# Fitting a minibinder to a Cro/CI family regulator

The surface this binder covers is a set of strands bordered by loops and by both ends of the target chain. It belongs to the prophage MuSo1 transcriptional regulator, a Cro/CI family protein from an unclassified Marinomonas, and the sequence shown may be a single domain.

Target: MTLDSNSRDIAMYARGDSMEPTIYSGDSLVIDKTMSSVTSDGGIYVINYDGELFVQRVQKQFHGTVEITSDNKNYGDIVIPSSDLNTLRIIGRVVWSGHPMI

Starting minibinder, 90 residues: QYNIDLMQELARTVLPFLAGVKSEDEIDEKLDEGIEELKKILEEKGVFSSEEELEEFLKRERFIFRIIIRFMLSNGISPEEFYKHFFVRQ

Structure prediction before any mutation:
């Protein structure tokens, strides 16, 4: 439950490199908390996975499976079967990201 | 690319100006003060190649920090706790 029912966005800063070239470390992210359901279109979400927050590409697949992918090809993907979905909570969908060009 | 250490330094510059803000009505005045201090620091460092690039960066940081400050007010998060709440691992 959010403490501000009139605010649907949050902002965060990314750290790490697993979503390069889509998101670079230090990028600003705006997250829409009303978009807390994963779809099949492969959007980018802030998730709580096993107690830790991550920003990753998340996609619903058939049989209730959810795939978590890193856009950086040096990282592997995570497939969460429906039996393990209780370890995954969707915080919201990233609707904007950016960094200075310096 | 922009790195996380620079963002932490920029946040250290702006967040102190927001100490004691208790309502949304106070956000814009105090944020403008912090952004002006950030502008001075960035001008002295010579990070941007043009005034237009600097102003665009400042507009973006103002927009981002305004969202963060509203969220902090709504959730009772103090500026000292900024770094534990507003960075997410990818």
């Amino acid at each position: 439950m959010t403490l501000d029912s009139n605010s649907r966005d949050i902002a965060m800063y990314a750290r790490g490199d697993s979503m390069e070239p889509t998101i670079y470390s230090g990028d600003s992210l705006v997250i829409d908390k009303t978009m807390s359901s994963v779809t099949s279109d492969g959007g980018i979400y802030v998730i709580n996975y096993d107690g830790e927050l991550f920003v990753q590409r998340v996609q619903k697949q058939f049989h209730g499976t959810v795939e978590i992918t890193s856009d950086n090809k040096n990282y592997g993907d995570i497939v969460i079967p429906s039996s393990d979905l209780n370890t995954l909570r969707i915080i919201g969908r990233v609707v904007w990201s950016g960094h200075p060009m310096i | 690319q922009y790195n996380i250490d620079l963002m932490q330094e920029l946040a250290r510059t702006v967040l102190p100006f927001l100490a004691g803000v208790k309502s949304e009505d106070e956000i814009d005045e105090k944020l403008d003060e912090g952004i002006e201090e950030l502008k001075k620091i960035l001008e002295e460092k010579g990070v941007f190649s043009s005034e237009e690039e600097l102003e665009e960066f400042l507009k973006r940081e103002r927009f981002i920090f305004r969202i963060i400050i509203r969220f902090m007010l709504s959730n009772g998060i103090s500026p000292e706790e900024f770094y534990k709440h507003f960075f997410v691992r990818q």

All structures and binding effects here are computed, not measured. Each candidate is made from and compared with the working design, the best so far. Residues belong to the binder unless marked as the target's.

## 1. I64D+S74R

Is the starting binder improved by I64D+S74R?

Result: It appears not; predicted binding worsens. Both mutations add charge to helix 3, one replacing a hydrophobic side chain. Neither design can be placed reliably on the target, so contacts cannot explain the loss.

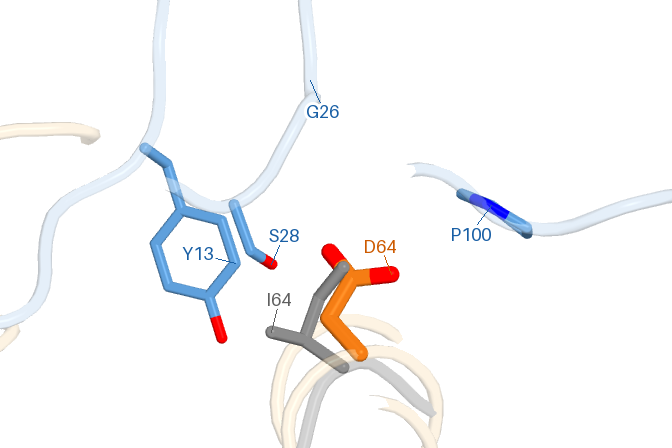
I64D near target Y13, S28 and P100, with the old binder laid onto the new pose, the old side chain gray, the new one orange and target residues blue. The close-ups each come from a single predicted structure, whose polar contacts are dashed; a bond that most other predictions lack is treated as absent in the text.

## 2. F86Y+Q90F

Would F86Y+Q90F make a stronger or weaker binder?

Result: Weaker, by prediction. Loop position 86 gains a hydroxyl, and the last residue trades its polar amide for an aromatic ring. The binding geometry is too uncertain to show which matters.

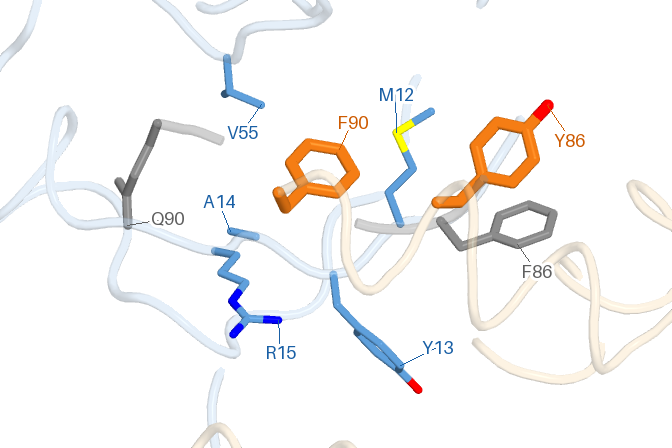
F86Y+Q90F near target Y13, R15 and V55, with the old binder laid onto the new pose.

## 3. F87G+V88M+Q90T

How does F87G+V88M+Q90T affect the thermodynamic favourability of binding?

Result: Computed favourability goes down. The binder's strand loses a ring and a branched side chain, and the terminal side chain shortens. Glycine generally suits strands poorly, a possible cause that no dependable structure confirms.

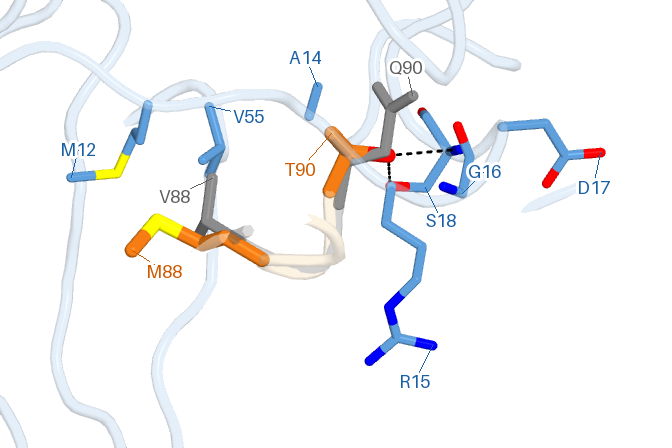
V88M+Q90T near target M12, R15, S18 and V55.

## 4. Y2F+V47A+I64A

Does Y2F+V47A+I64A bind more tightly or loosely than the working design?

Result: More loosely, as modelled. Helix 1 loses a hydroxyl, while a loop and helix 3 lose hydrophobic bulk. With the binder's placement unresolved, the reason stays open.

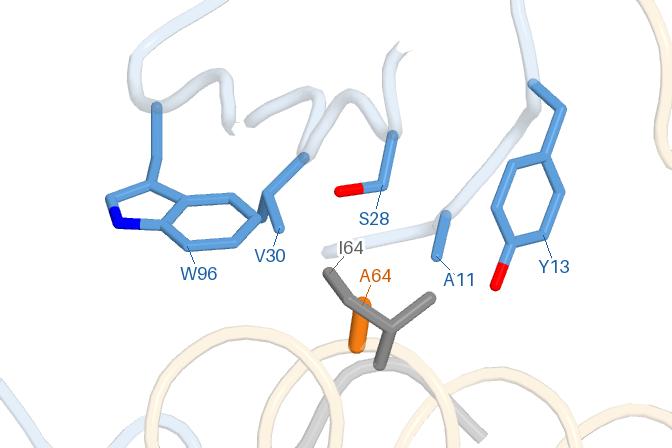
I64A near target A11, S28, V30 and W96.

## 5. E61K+Q90R

Is E61K+Q90R worth synthesizing for tighter binding?

Result: No, it is expected to bind worse. It reverses a charge in helix 3 and adds a positive charge at the tail, but there are no trustworthy contacts to interpret.

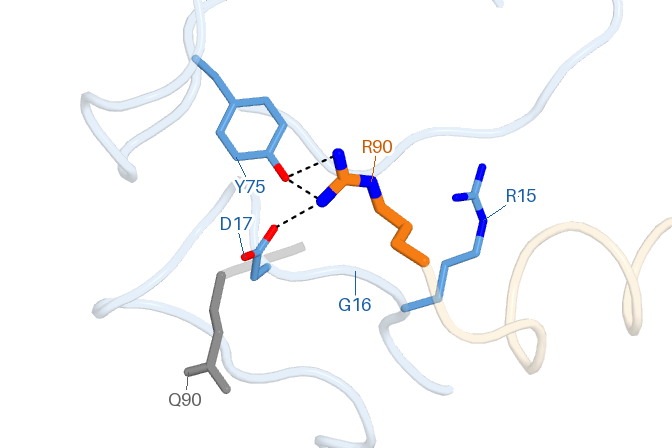
Q90R near target R15, D17 and Y75, with the old binder laid onto the new pose.

## 6. I4Y+S74Y+V88M

Does I4Y+S74Y+V88M improve the binder?

Result: Apparently not; computed binding worsens. Helices 1 and 3 receive bulky tyrosines, and the strand a flexible methionine. How this candidate sits on the target is unclear.

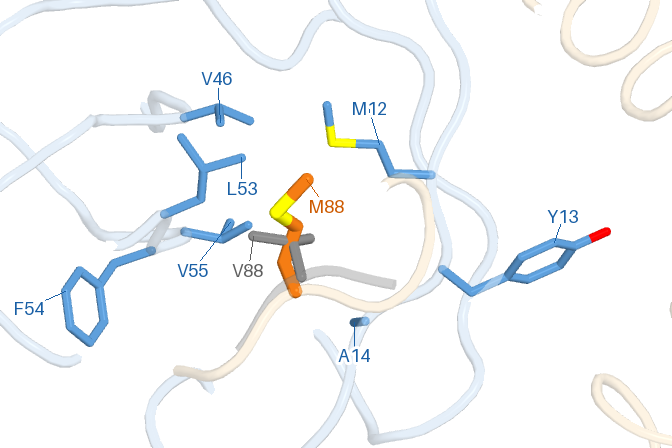
V88M near target M12, L53, F54 and V55.

## 7. R60Y+F87D

With R60Y+F87D, would you call the binder stronger or weaker?

Result: Weaker, in the prediction. Helix 3 exchanges a positive charge for a ring, and the strand exchanges a ring for aspartate, usually a poor strand former. No reliable complex emerges, and the start remains the working design.

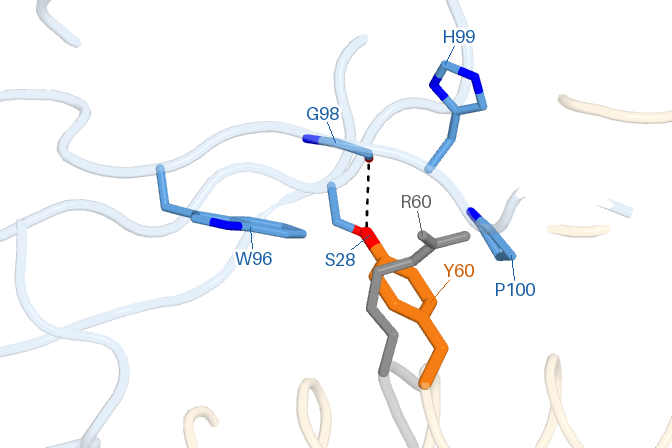
R60Y near target S28, W96 and P100.

## 8. R60Q+F86L

What does R60Q+F86L do to the favourability of binding?

Result: Predicted favourability goes up, and this becomes the working design. The binder now has a well-defined placement. Q60 in helix 3 rests against target W96, while loop residue L86 lies against target Y13 and forms a backbone-to-backbone hydrogen bond with it.

Neutral glutamine may suit the tryptophan's surroundings better than arginine, and the smaller leucine may let the backbones meet. Neither mutation is tested alone, so the credit belongs to the pair.

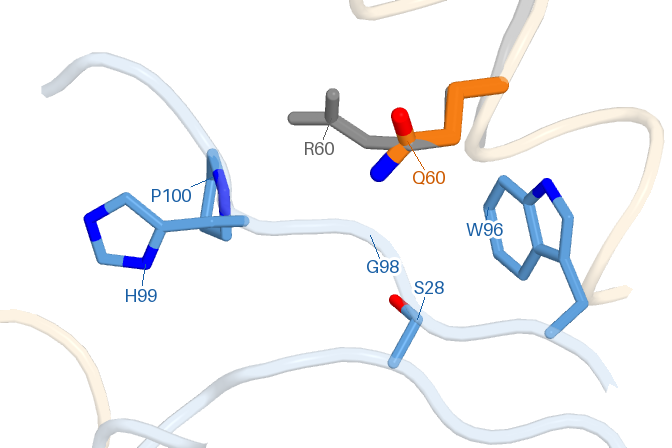
R60Q near target S28, W96 and G98.

## 9. Q1P+Q90V

Relative to the working design, is Q1P+Q90V a tighter or looser binder?

Result: Looser, as computed. Position 1 makes no lasting contact either way. Q90, however, hydrogen bonds to the backbone of target G16, M19 and I23, and V90 loses those bonds while keeping its main-chain bonds to target R15 and S18. New packing against target A14 and V55 seems not to compensate, suggesting that this target loop prefers a polar partner.

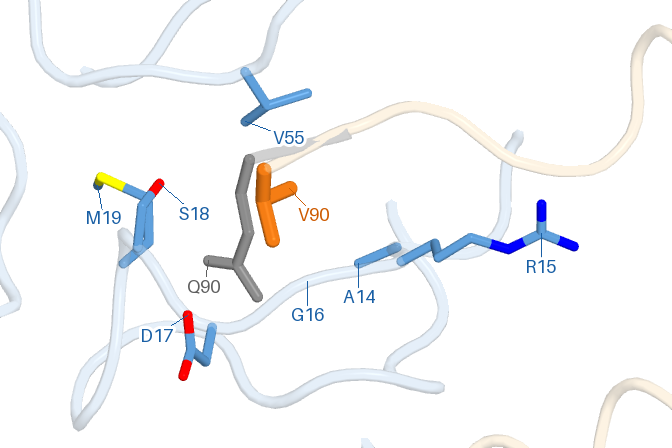
Q90V near target A14, G16, M19 and V55.

## 10. I4T+F87L

If tighter binding is the goal, is I4T+F87L worth making?

Result: No, it is predicted to bind far worse. In the working design, I4 in helix 1 leans on target R15, and F87 in the strand on target Y13. With a polar residue at 4 and no ring at 87, the binder loses its defined placement. Either contact, or both, may be an anchor.

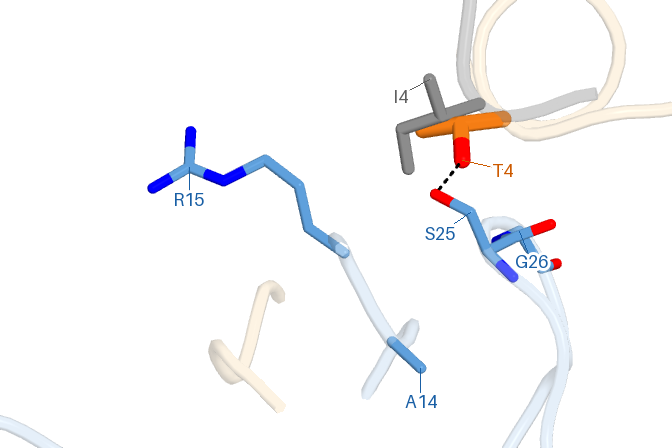
I4T near target A14, R15, S25 and G26.

## 11. L6W+F48Y

Is the binder improved by L6W+F48Y?

Result: It appears not; modelled binding worsens. L6 in helix 1 and loop residues V47 and F48 all press against target I102 beforehand. Afterwards, W6 and V47 lose that contact and Y48 only grazes it. Added bulk or polarity probably disturbs this hydrophobic cradle for the target's last residue.

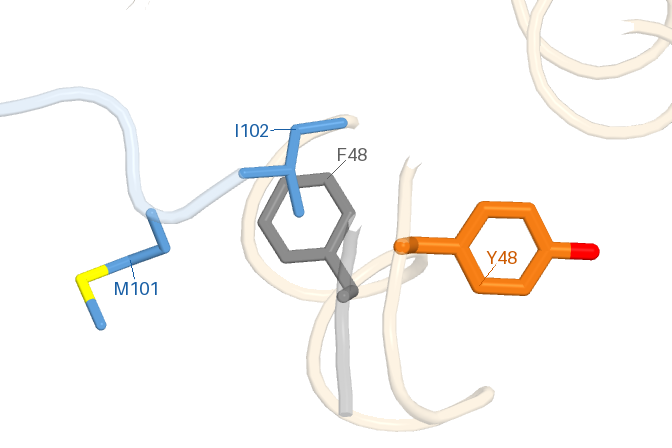
F48Y near target M101 and I102.

## 12. M7L+E26Q+F82Y

Would M7L+E26Q+F82Y leave the binder stronger or weaker?

Result: Far stronger, by prediction, and all three mutations carry forward. L7 in helix 1 keeps methionine's contacts with target Y13 and G26 and adds target I102. In helix 4, F82 only brushes target A11, whereas Y82 hydrogen bonds to its backbone. Position 26 in helix 2 stays out of the interface.

Elsewhere, F57 gains target I102 and F63 gains target V30 and W96, while I67 leaves target S5. Fuller hydrophobic packing and the new hydrogen bond plausibly explain the gain, though their shares are unknown.

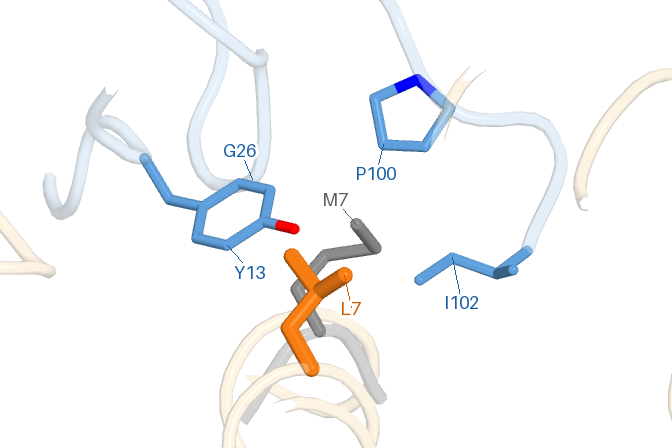
M7L near target Y13, G26, P100 and I102.

## 13. Q1D+N3K+G76P

How does the favourability of binding respond to Q1D+N3K+G76P?

Result: It rises in the computation, giving a new working design. Unlike Q1, which has no steady partner, D1 hydrogen bonds to target S25. K3 in helix 1 retains asparagine's contact with target I102 and also reaches target G26, as its greater length might allow. Position 76 stays off the target, though proline may stiffen its loop.

F63 picks up target L3, I67 regains target S5, and I64 loses target A11. Any of the three mutations could contribute.

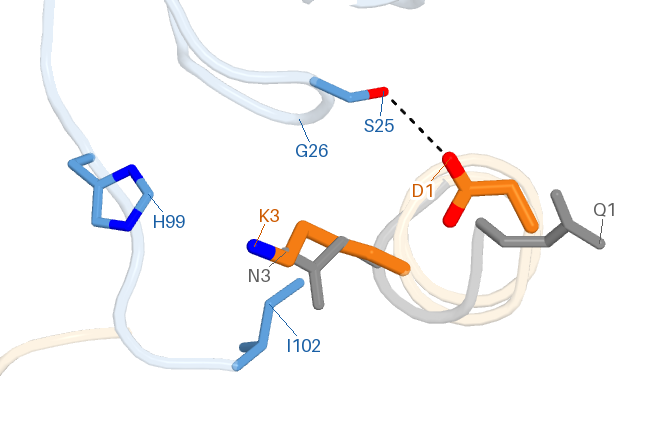
Q1D+N3K near target S25, G26, H99 and I102.

## 14. K39R+S74E+H85E

Is K39R+S74E+H85E a tighter or looser binder than the working design?

Result: Neither; predicted affinity is about the same, so the working design stays. Position 39 in helix 2 has no steady contact, and position 74 in helix 3 still skims target S7. In helix 4, E85 rests on target L53, where histidine grazes target M12 and L53, apparently a minor change.

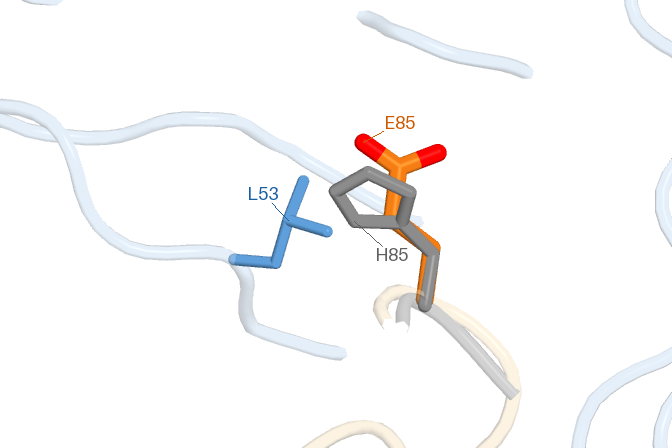
H85E beside target L53.

## 15. E29S+E43K+S74E

Does E29S+E43K+S74E merit synthesis as a tighter binder?

Result: Probably not; computed binding looks unchanged, and the mutations are dropped. Positions 29 and 43 in helix 2 remain outside the interface. E74 turns a glancing contact with target S7 into packing and a hydrogen bond, while F63 loses target L3. That bond is absent with E74 in candidate 14, so it may be marginal.

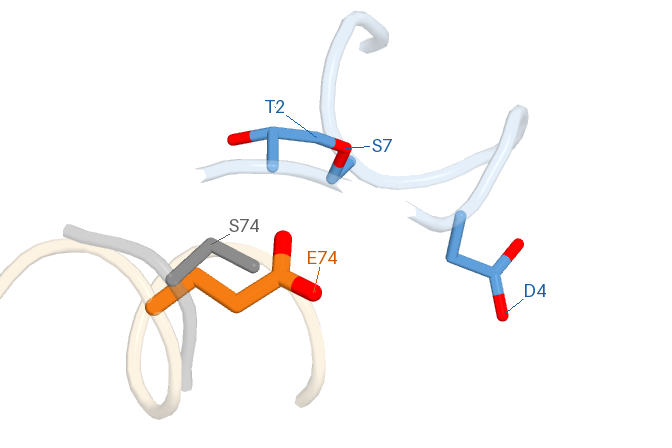
S74E near target T2, D4 and S7.

## 16. E53D+R62H

Does E53D+R62H improve the binder?

Result: It appears not; predicted binding stays about level, and the working design stands. Neither helix 3 position holds a target contact before or after. Contacts appear elsewhere, including a hydrogen bond from Q60 to target S28, without evident benefit.

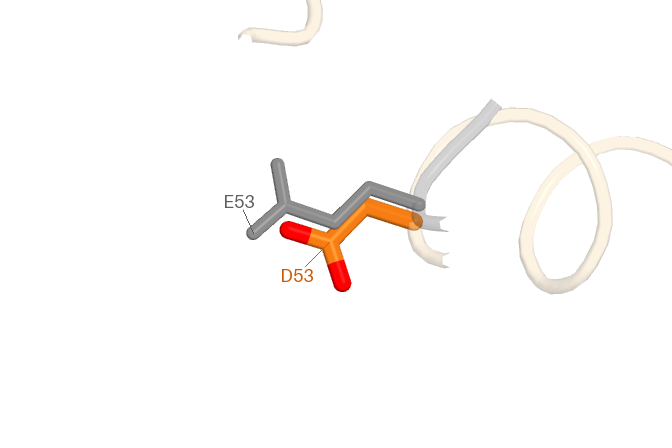
E53D, with no target residue close enough to draw.

## What this target wants from a binder

The overall best is candidate 13, which carries Q1D+N3K+M7L+E26Q+R60Q+G76P+F82Y+F86L and is predicted to bind far better than the start.

Final sequence: DYKIDLLQELARTVLPFLAGVKSEDQIDEKLDEGIEELKKILEEKGVFSSEEELEEFLKQERFIFRIIIRFMLSNPISPEEYYKHLFVRQ

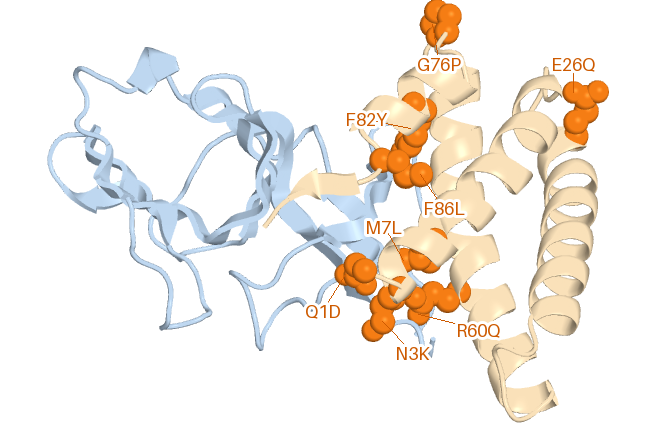
The final complex, with the target pale blue, the binder pale orange and side chains that differ from the start as orange spheres.

The predictions favor a tail that pairs with the target's backbone: L86, V88 and R89 bond along target Y13, R15 and V55. They favor keeping aromatic F87 against target Y13, branched V88, and a Q90 amide that can bond into the target's loop. R89 also forms a salt bridge with target E52.

On the helices and a connecting loop, they favor hydrophobic L6, L7, F48 and F57 around target I102, I4 against target R15, and F63, I64, I67, I68 and F71 across the target's strands. Polar partners complete the modelled interface: D1 at target S25, K3 at target G26, neutral Q60 at target W96, E61 at target Y13 and Y82 at target A11.

They disfavor replacing F87, V88 or Q90, shrinking or charging I64, reversing the charge of E61, making I4 polar, and enlarging L6 and F48. These mutations all come in combinations, so each warning is an inference. Candidates that mainly alter charges at or beyond the interface's edge bring no predicted gain.